# Nanobody variants against autophagy-related protein 8

A leucine on a β-strand of autophagy-related protein 8 (Atg8) offers a binder both a hydrophobic side chain to pack against and a backbone to pair with. The starting design, a 123-residue nanobody, meets it with CDR3, while CDR1 and CDR2 face a neighbouring helix. All structures and outcomes here are computed predictions, and none comes from an assay.

Target sequence: MRSKFKDEHPFEKRKAEAERIRQKYADRIPVICEKVEKSDIATIDKKKYLVPADLTVGQFVYVIRKRIKLSPEKAIFIFVDEVLPPTAALMSSIYEEHKDEDGFLYITYSGENTFGDL

Starting nanobody: EVQLLESGGGEVQPGGSLRLSCAASGFDFDTIFTSWYRQAPGKQREWVSTIYDDGSIEYAESVKGRFTISRDNAKNTLYLQMSSLRAEDTAVYYCARRGLGTIGDRIGGGVVWGQGTLVTVKP

The two are predicted to dock like this:
Amino acid sequence: MRSKFKDEHPFEKRKAEAERIRQKYADRIPVICEKVEKSDIATIDKKKYLVPADLTVGQFVYVIRKRIKLSPEKAIFIFVDEVLPPTAALMSSIYEEHKDEDGFLYITYSGENTFGDL
Amino acid sequence: EVQLLESGGGEVQPGGSLRLSCAASGFDFDTIFTSWYRQAPGKQREWVSTIYDDGSIEYAESVKGRFTISRDNAKNTLYLQMSSLRAEDTAVYYCARRGLGTIGDRIGGGVVWGQGTLVTVKP
């Protein structure tokens, strides 16, 4: 899936922004979080997040759930480079391994259909 | 202004048990979860367990079935009951409190760390 953030912002501006964030907030990583287009989960109202480097993936998902007010019975999954990252991994470790050339970490999310429909 | 104080560390034989406590004092920000981390000498800090404000709990695979996280909200205290301890559990254990945050794109709010308590499992 091509990121809408990449489509809307030139590489040079994205790179400059990521560098500025990293310099200003040494304990945070710049993340772009976007919904998988075909998913029925709620669309998040913001794409750009400054994520504490010491969060686990599981903790990050919990924060996202709180931000989008996702019902407790609904599932959410996140993907980095189209793969589900380990929930116990630190976001800083994910960042170092998967950061884009522009310095952002790109994450997509999707949910399950809770009505049992197709 | 929130301070976290860990206690309960010490030396123990392999197979032994310890209970760590993390007492919070002062006014707190709006905490959404609290966690235990540990750091062995020369290693990166490792996540151990988290308890969320909705009561759900997560454990690192390396400690599942051996460690139990719990809290007493009236005493503002987080606990880690450690059983079946192994040499690889030797580390300084830290507690951390995390807030949701109030500022737009900065998620996970503020964090408060304790000073750590040393756990040594004798070989």

Residues are numbered sequentially along each chain, without an antibody numbering scheme. Every mutation is in the binder, and each design is compared with the reference, the best design up to that point.

## Y52S and G109W

The Y52S and G109W variant is predicted to perform far worse than the starting reference. Binder Y52 in CDR2 normally lies against target Q59 and Y62, and the backbone of binder G109 hydrogen-bonds to target R28. The variant cannot be placed reliably on the target, so lost aromatic packing and crowding by tryptophan both remain possible causes. Neither mutation is kept.

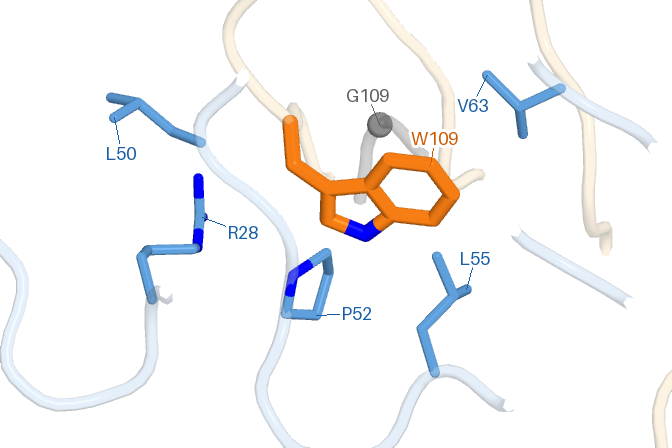
G109W is shown with the old residue in gray, the new side chain in orange, and target R28, L50, P52, L55 and V63 in blue. Each close-up shows one of several predicted models, with close polar atoms joined by dashes; the text counts only contacts that most of the models share.

## R106Y

Grafting R106Y onto the reference improves its predicted grip on the target. In CDR3, the arginine rests on target Y25 and L50. The tyrosine settles among target I21, K48, Y49, L50 and F104 and hydrogen-bonds to E17. A ring probably fills this largely hydrophobic pocket better than a flexible, charged chain. Binder I103 also gains contact with target Y25 and L50, and R106Y is carried forward.

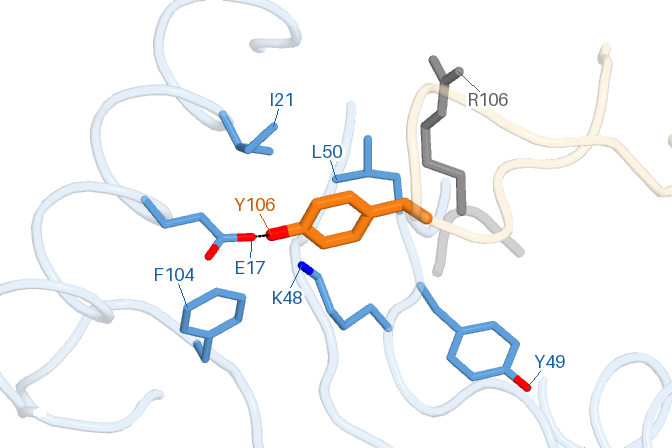
R106Y, with the old binder laid onto the new pose, is shown among target E17, I21, K48, Y49, L50 and F104.

## F33N and G108I

The pair F33N and G108I underperforms the reference by a wide computed margin. Binder F33 in CDR1 covers target L55 and Q59, whereas the smaller, polar asparagine only grazes Q59. The new isoleucine in CDR3 gains packing against target Y25 and L50. Losing the ring is a plausible cost, but the two effects cannot be separated, and both mutations are dropped.

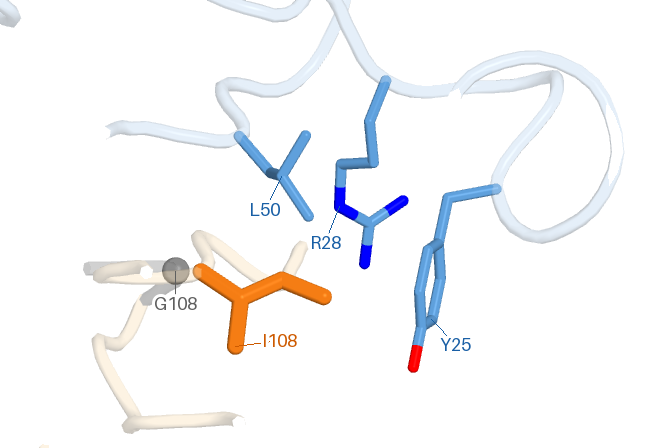
G108I is shown beside target Y25, R28 and L50.

## Y106I

With Y106I, the target is expected to be held more weakly. Of the pocket residues surrounding the tyrosine, isoleucine packs only against target L50, and the hydrogen bond to target E17 disappears. Hydrophobicity alone seems insufficient here without the reach and flat face of a ring. The reference keeps Y106.

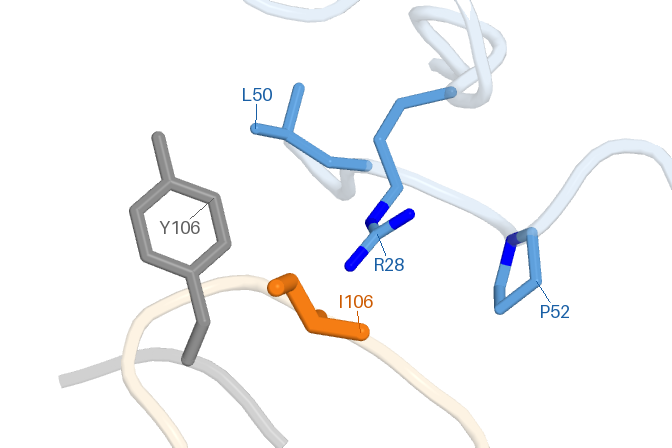
Y106I, with the old binder laid onto the new pose, is shown with target R28, L50 and P52.

## L100W and I103E

L100W with I103E is predicted to reduce affinity sharply. Binder L100 only brushes target V63 and K66, while tryptophan lies against both and against R67. Glutamate, however, gives up the packing of binder I103 on target Y25 and L50, and binder D105 loses its salt bridge to target K48. Putting a charge at a hydrophobic contact may be the problem, although the tryptophan could contribute. Neither CDR3 mutation is retained.

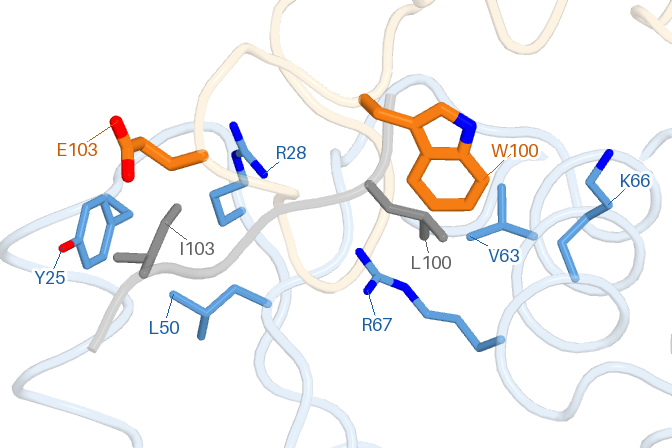
L100W and I103E are shown with target Y25, R28, L50, V63, K66 and R67.

## V111E

The V111E variant is modelled as performing far worse than the reference. Late in CDR3, glutamate turns a marginal contact with target R28 into a salt bridge. Meanwhile, binder G109, Y37 and D54 lose hydrogen bonds to target R28, Q59 and Y62, respectively. The new charge pair may shift the binder enough to cost more than it supplies, and V111 stays.

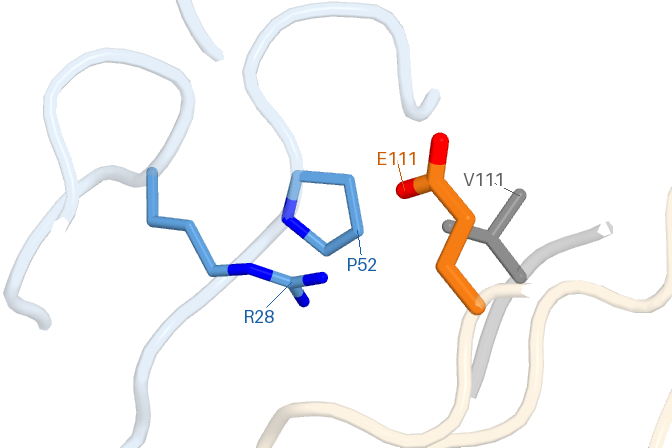
V111E is shown next to target R28 and P52.

## G109V

Adding G109V to the reference tightens its computed grip. Valine preserves the backbone hydrogen bond to target R28, pairs its backbone with that of target L50, and rests against target P52. A β-branched residue favors an extended conformation, which may help this part of CDR3 lie along the target strand while burying hydrophobic surface. G109V joins R106Y in the reference.

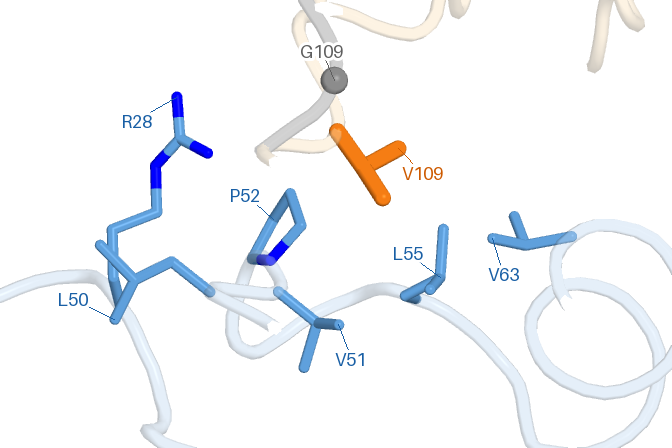
G109V is shown among target R28, L50, V51, P52, L55 and V63.

## G108A

G108A roughly matches the reference in the predictions. Glycine and alanine both make only glancing contact with target R28 and L50, so the extra methyl group appears to add little and obstruct little. The mutation is not carried forward.

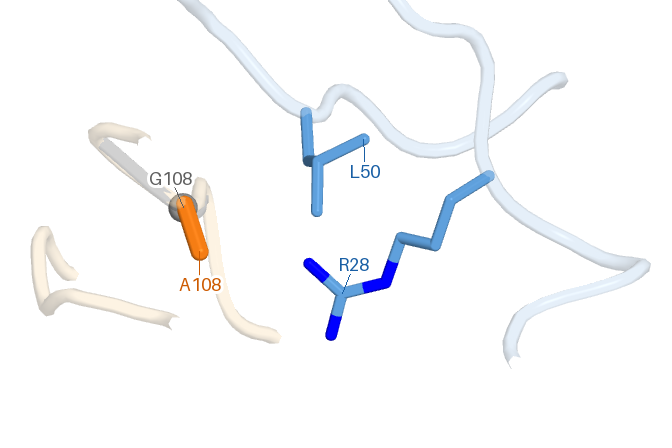
G108A is shown near target R28 and L50.

## F33L and V109T

Should F33L and V109T be adopted, the predicted hold on the target weakens. Leucine keeps the contact with target Q59 but no longer reaches L55. Threonine, close to valine in shape but polar, keeps the backbone bond to target R28 and loses both the pairing with L50 and the packing against P52. Either mutation could account for the decline, and the reference stands.

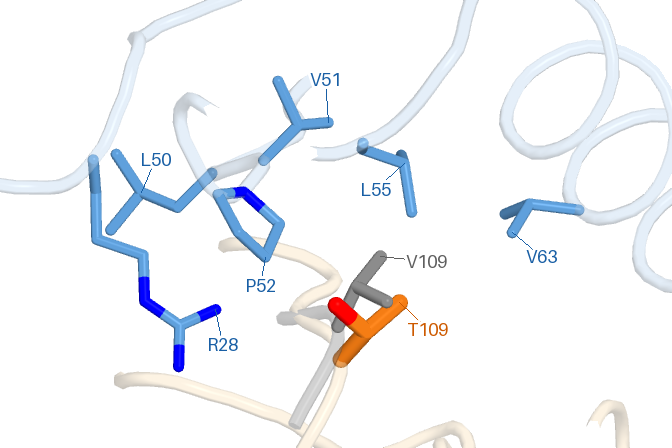
V109T is shown with target R28, L50, V51, P52, L55 and V63.

## G110E

Compared with the reference, G110E is predicted to leave affinity about the same. Glutamate forms a salt bridge with target R28, which the glycine scarcely reaches. The attraction may only repay the cost of drawing both charges away from water. The reference keeps its glycine.

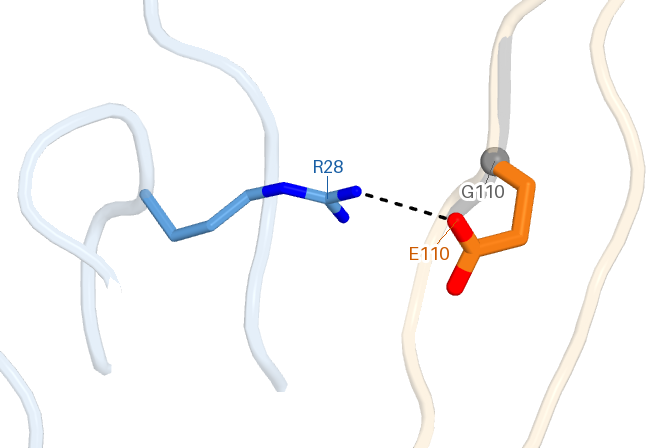
G110E is shown beside target R28.

## R98F and G108L

The R98F and G108L variant is predicted to perform better than the reference. Binder R98, near the start of CDR3, touches target L55 and forms a salt bridge with target D54. Phenylalanine covers target P52 and L55, while the binder's framework R45 takes over the salt bridge. Leucine adds packing against target R28.

The ring plausibly suits the nonpolar patch better than arginine, though neither mutation is tested alone. Both enter the reference, in which binder V109 also lies against target V51, L55 and V63.

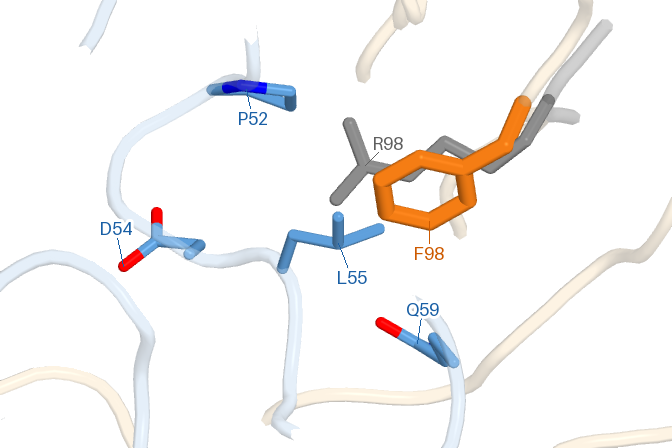
R98F is shown with target P52, D54, L55 and Q59.

## V109I

Introducing V109I leaves the modelled grip essentially unchanged. Isoleucine makes the same backbone bonds to target R28 and L50 and the same contacts with V51, P52, L55 and V63. This pocket seems to accept an extra carbon without rewarding it, so valine remains.

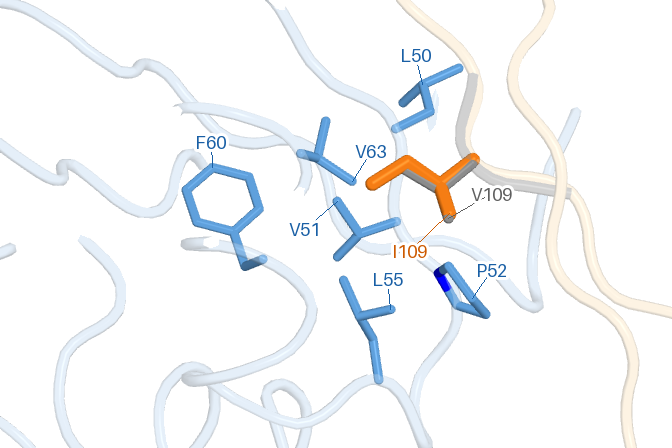
V109I is shown among target L50, V51, P52, L55, F60 and V63.

## Y106F and L108S

Together, Y106F and L108S are computed to be about level with the reference. Phenylalanine loses the hydrogen bond to target E17 but preserves the ring's packing. Serine replaces leucine's packing against target R28 with a hydrogen bond. Unless the effects cancel, neither the tyrosine hydroxyl nor the leucine's bulk is essential. The reference is unchanged.

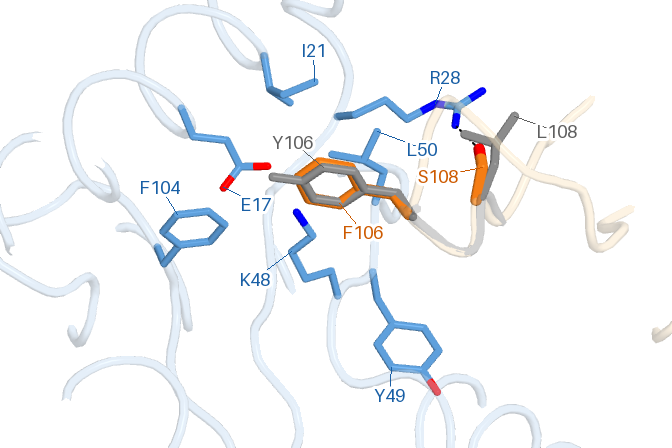
Y106F and L108S are shown with target E17, I21, R28, K48, Y49, L50 and F104.

## I57T and Y106F

With I57T and Y106F, the target is expected to be held about as tightly. Binder position 57 in CDR2 makes no lasting contact as either residue. Phenylalanine again occupies the tyrosine's pocket without bonding to target E17, which supports the inference that the ring does most of the work. Neither mutation is adopted.

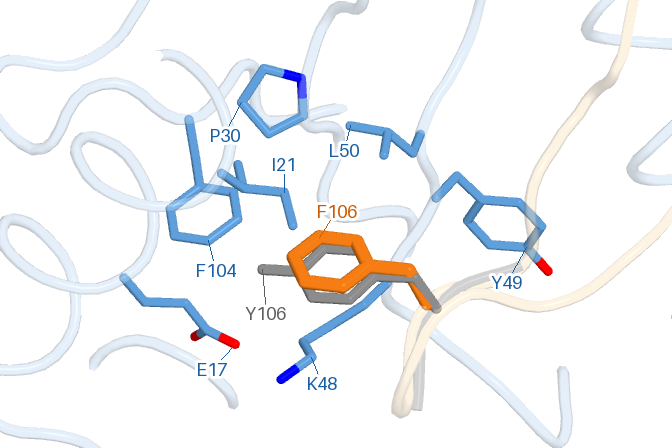
Y106F is shown among target E17, I21, P30, K48, Y49, L50 and F104.

## T50P and F98Y

T50P with F98Y is predicted to reduce affinity greatly. Tyrosine retains the packing against target P52 and L55. Proline removes the hydrogen bond from binder T50 in CDR2 to target Q59, and binder S35 loses its bond to the same glutamine. Lacking a backbone NH, proline may also distort the binder's strand. It is the likelier cause, but the added hydroxyl cannot be excluded, and both are set aside.

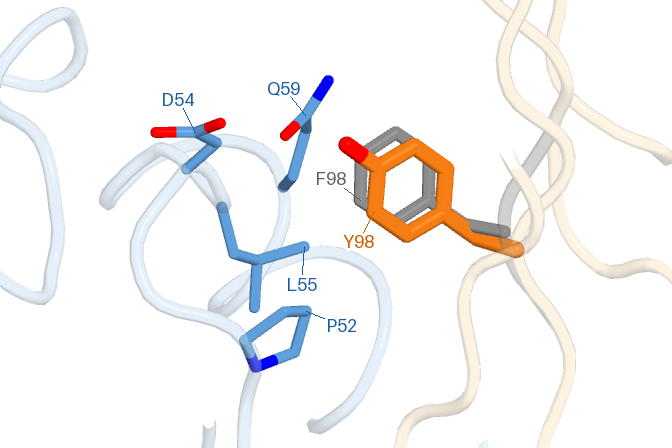
F98Y is shown beside target P52, D54, L55 and Q59.

## Y106W

The Y106W variant is predicted to perform on par with the reference. Tryptophan fills the same pocket and extends to target P30, while touching target E17 without a hydrogen bond. There appears to be room for a larger ring but no clear benefit, so tyrosine stays.

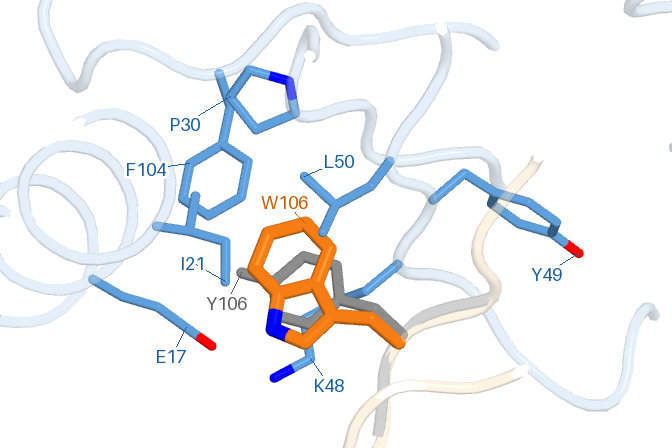
Y106W is shown with target E17, I21, P30, K48, Y49, L50 and F104.

## F33M

Placing F33M in the reference leaves its predicted grip about the same. Phenylalanine contacts target L55, Q59 and Y62, whereas methionine packs only against Q59. The contacts do not explain why this loss is tolerated. The reference retains F33.

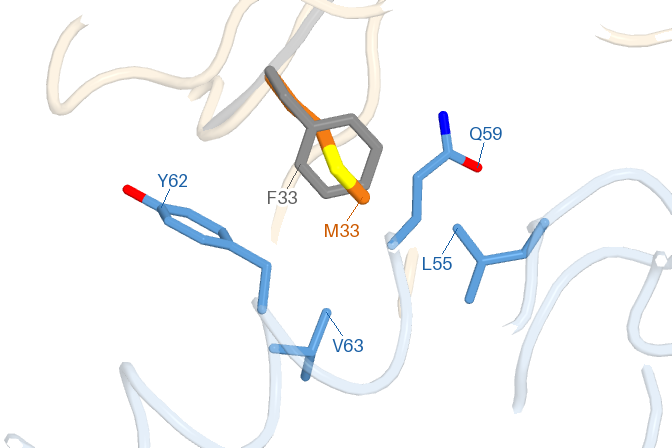
F33M is shown near target L55, Q59, Y62 and V63.

## The design with R98F, R106Y, G108L and G109V

The best design overall carries R98F, R106Y, G108L and G109V, all in CDR3. It is predicted to bind far better than the starting nanobody, and its interface is modelled with confidence.

Final sequence: EVQLLESGGGEVQPGGSLRLSCAASGFDFDTIFTSWYRQAPGKQREWVSTIYDDGSIEYAESVKGRFTISRDNAKNTLYLQMSSLRAEDTAVYYCARFGLGTIGDYILVGVVWGQGTLVTVKP

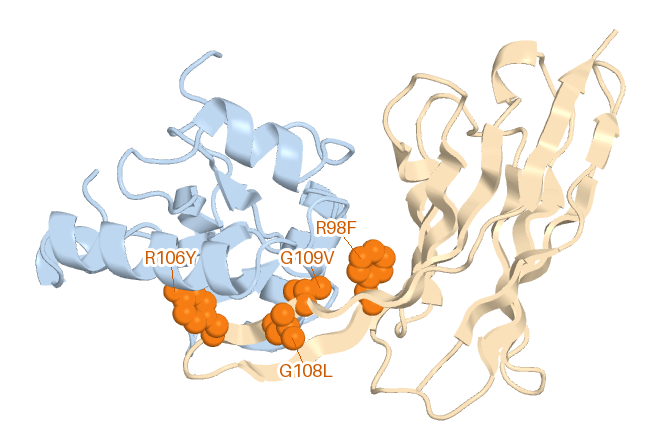
The whole final complex is shown with the target in pale blue, the binder in pale orange, and side chains that differ from the start as orange spheres.

## What Atg8 wants from a binder

The predictions favor a CDR3 that pairs its backbone with target K48 and L50 and fills the hydrophobic pockets beside that strand. Binder position 106 does best with an aromatic ring against target I21, L50 and F104: tyrosine, phenylalanine and tryptophan fare similarly, while arginine and isoleucine fall short. Binder position 109 favors valine or isoleucine against target V51, P52, L55 and V63.

Evidence around these anchors comes mostly from paired mutations. It favors phenylalanine at binder 98 together with leucine at 108, although 108 appears permissive. It also supports keeping phenylalanine or methionine at binder 33, isoleucine at 103, tyrosine at 52, and the hydrogen bonds from binder S35, Y37 and T50 to target Q59.

Glutamates facing target R28 bring no predicted gain at binder 110 and a large loss at 111. Designs carrying asparagine at binder 33, proline at 50, glutamate at 103 or tryptophan at 109 also fare much worse, each alongside another mutation. The predictions favor adding fitted hydrophobic contact in CDR3 while avoiding changes that strip hydrogen bonds from target Q59.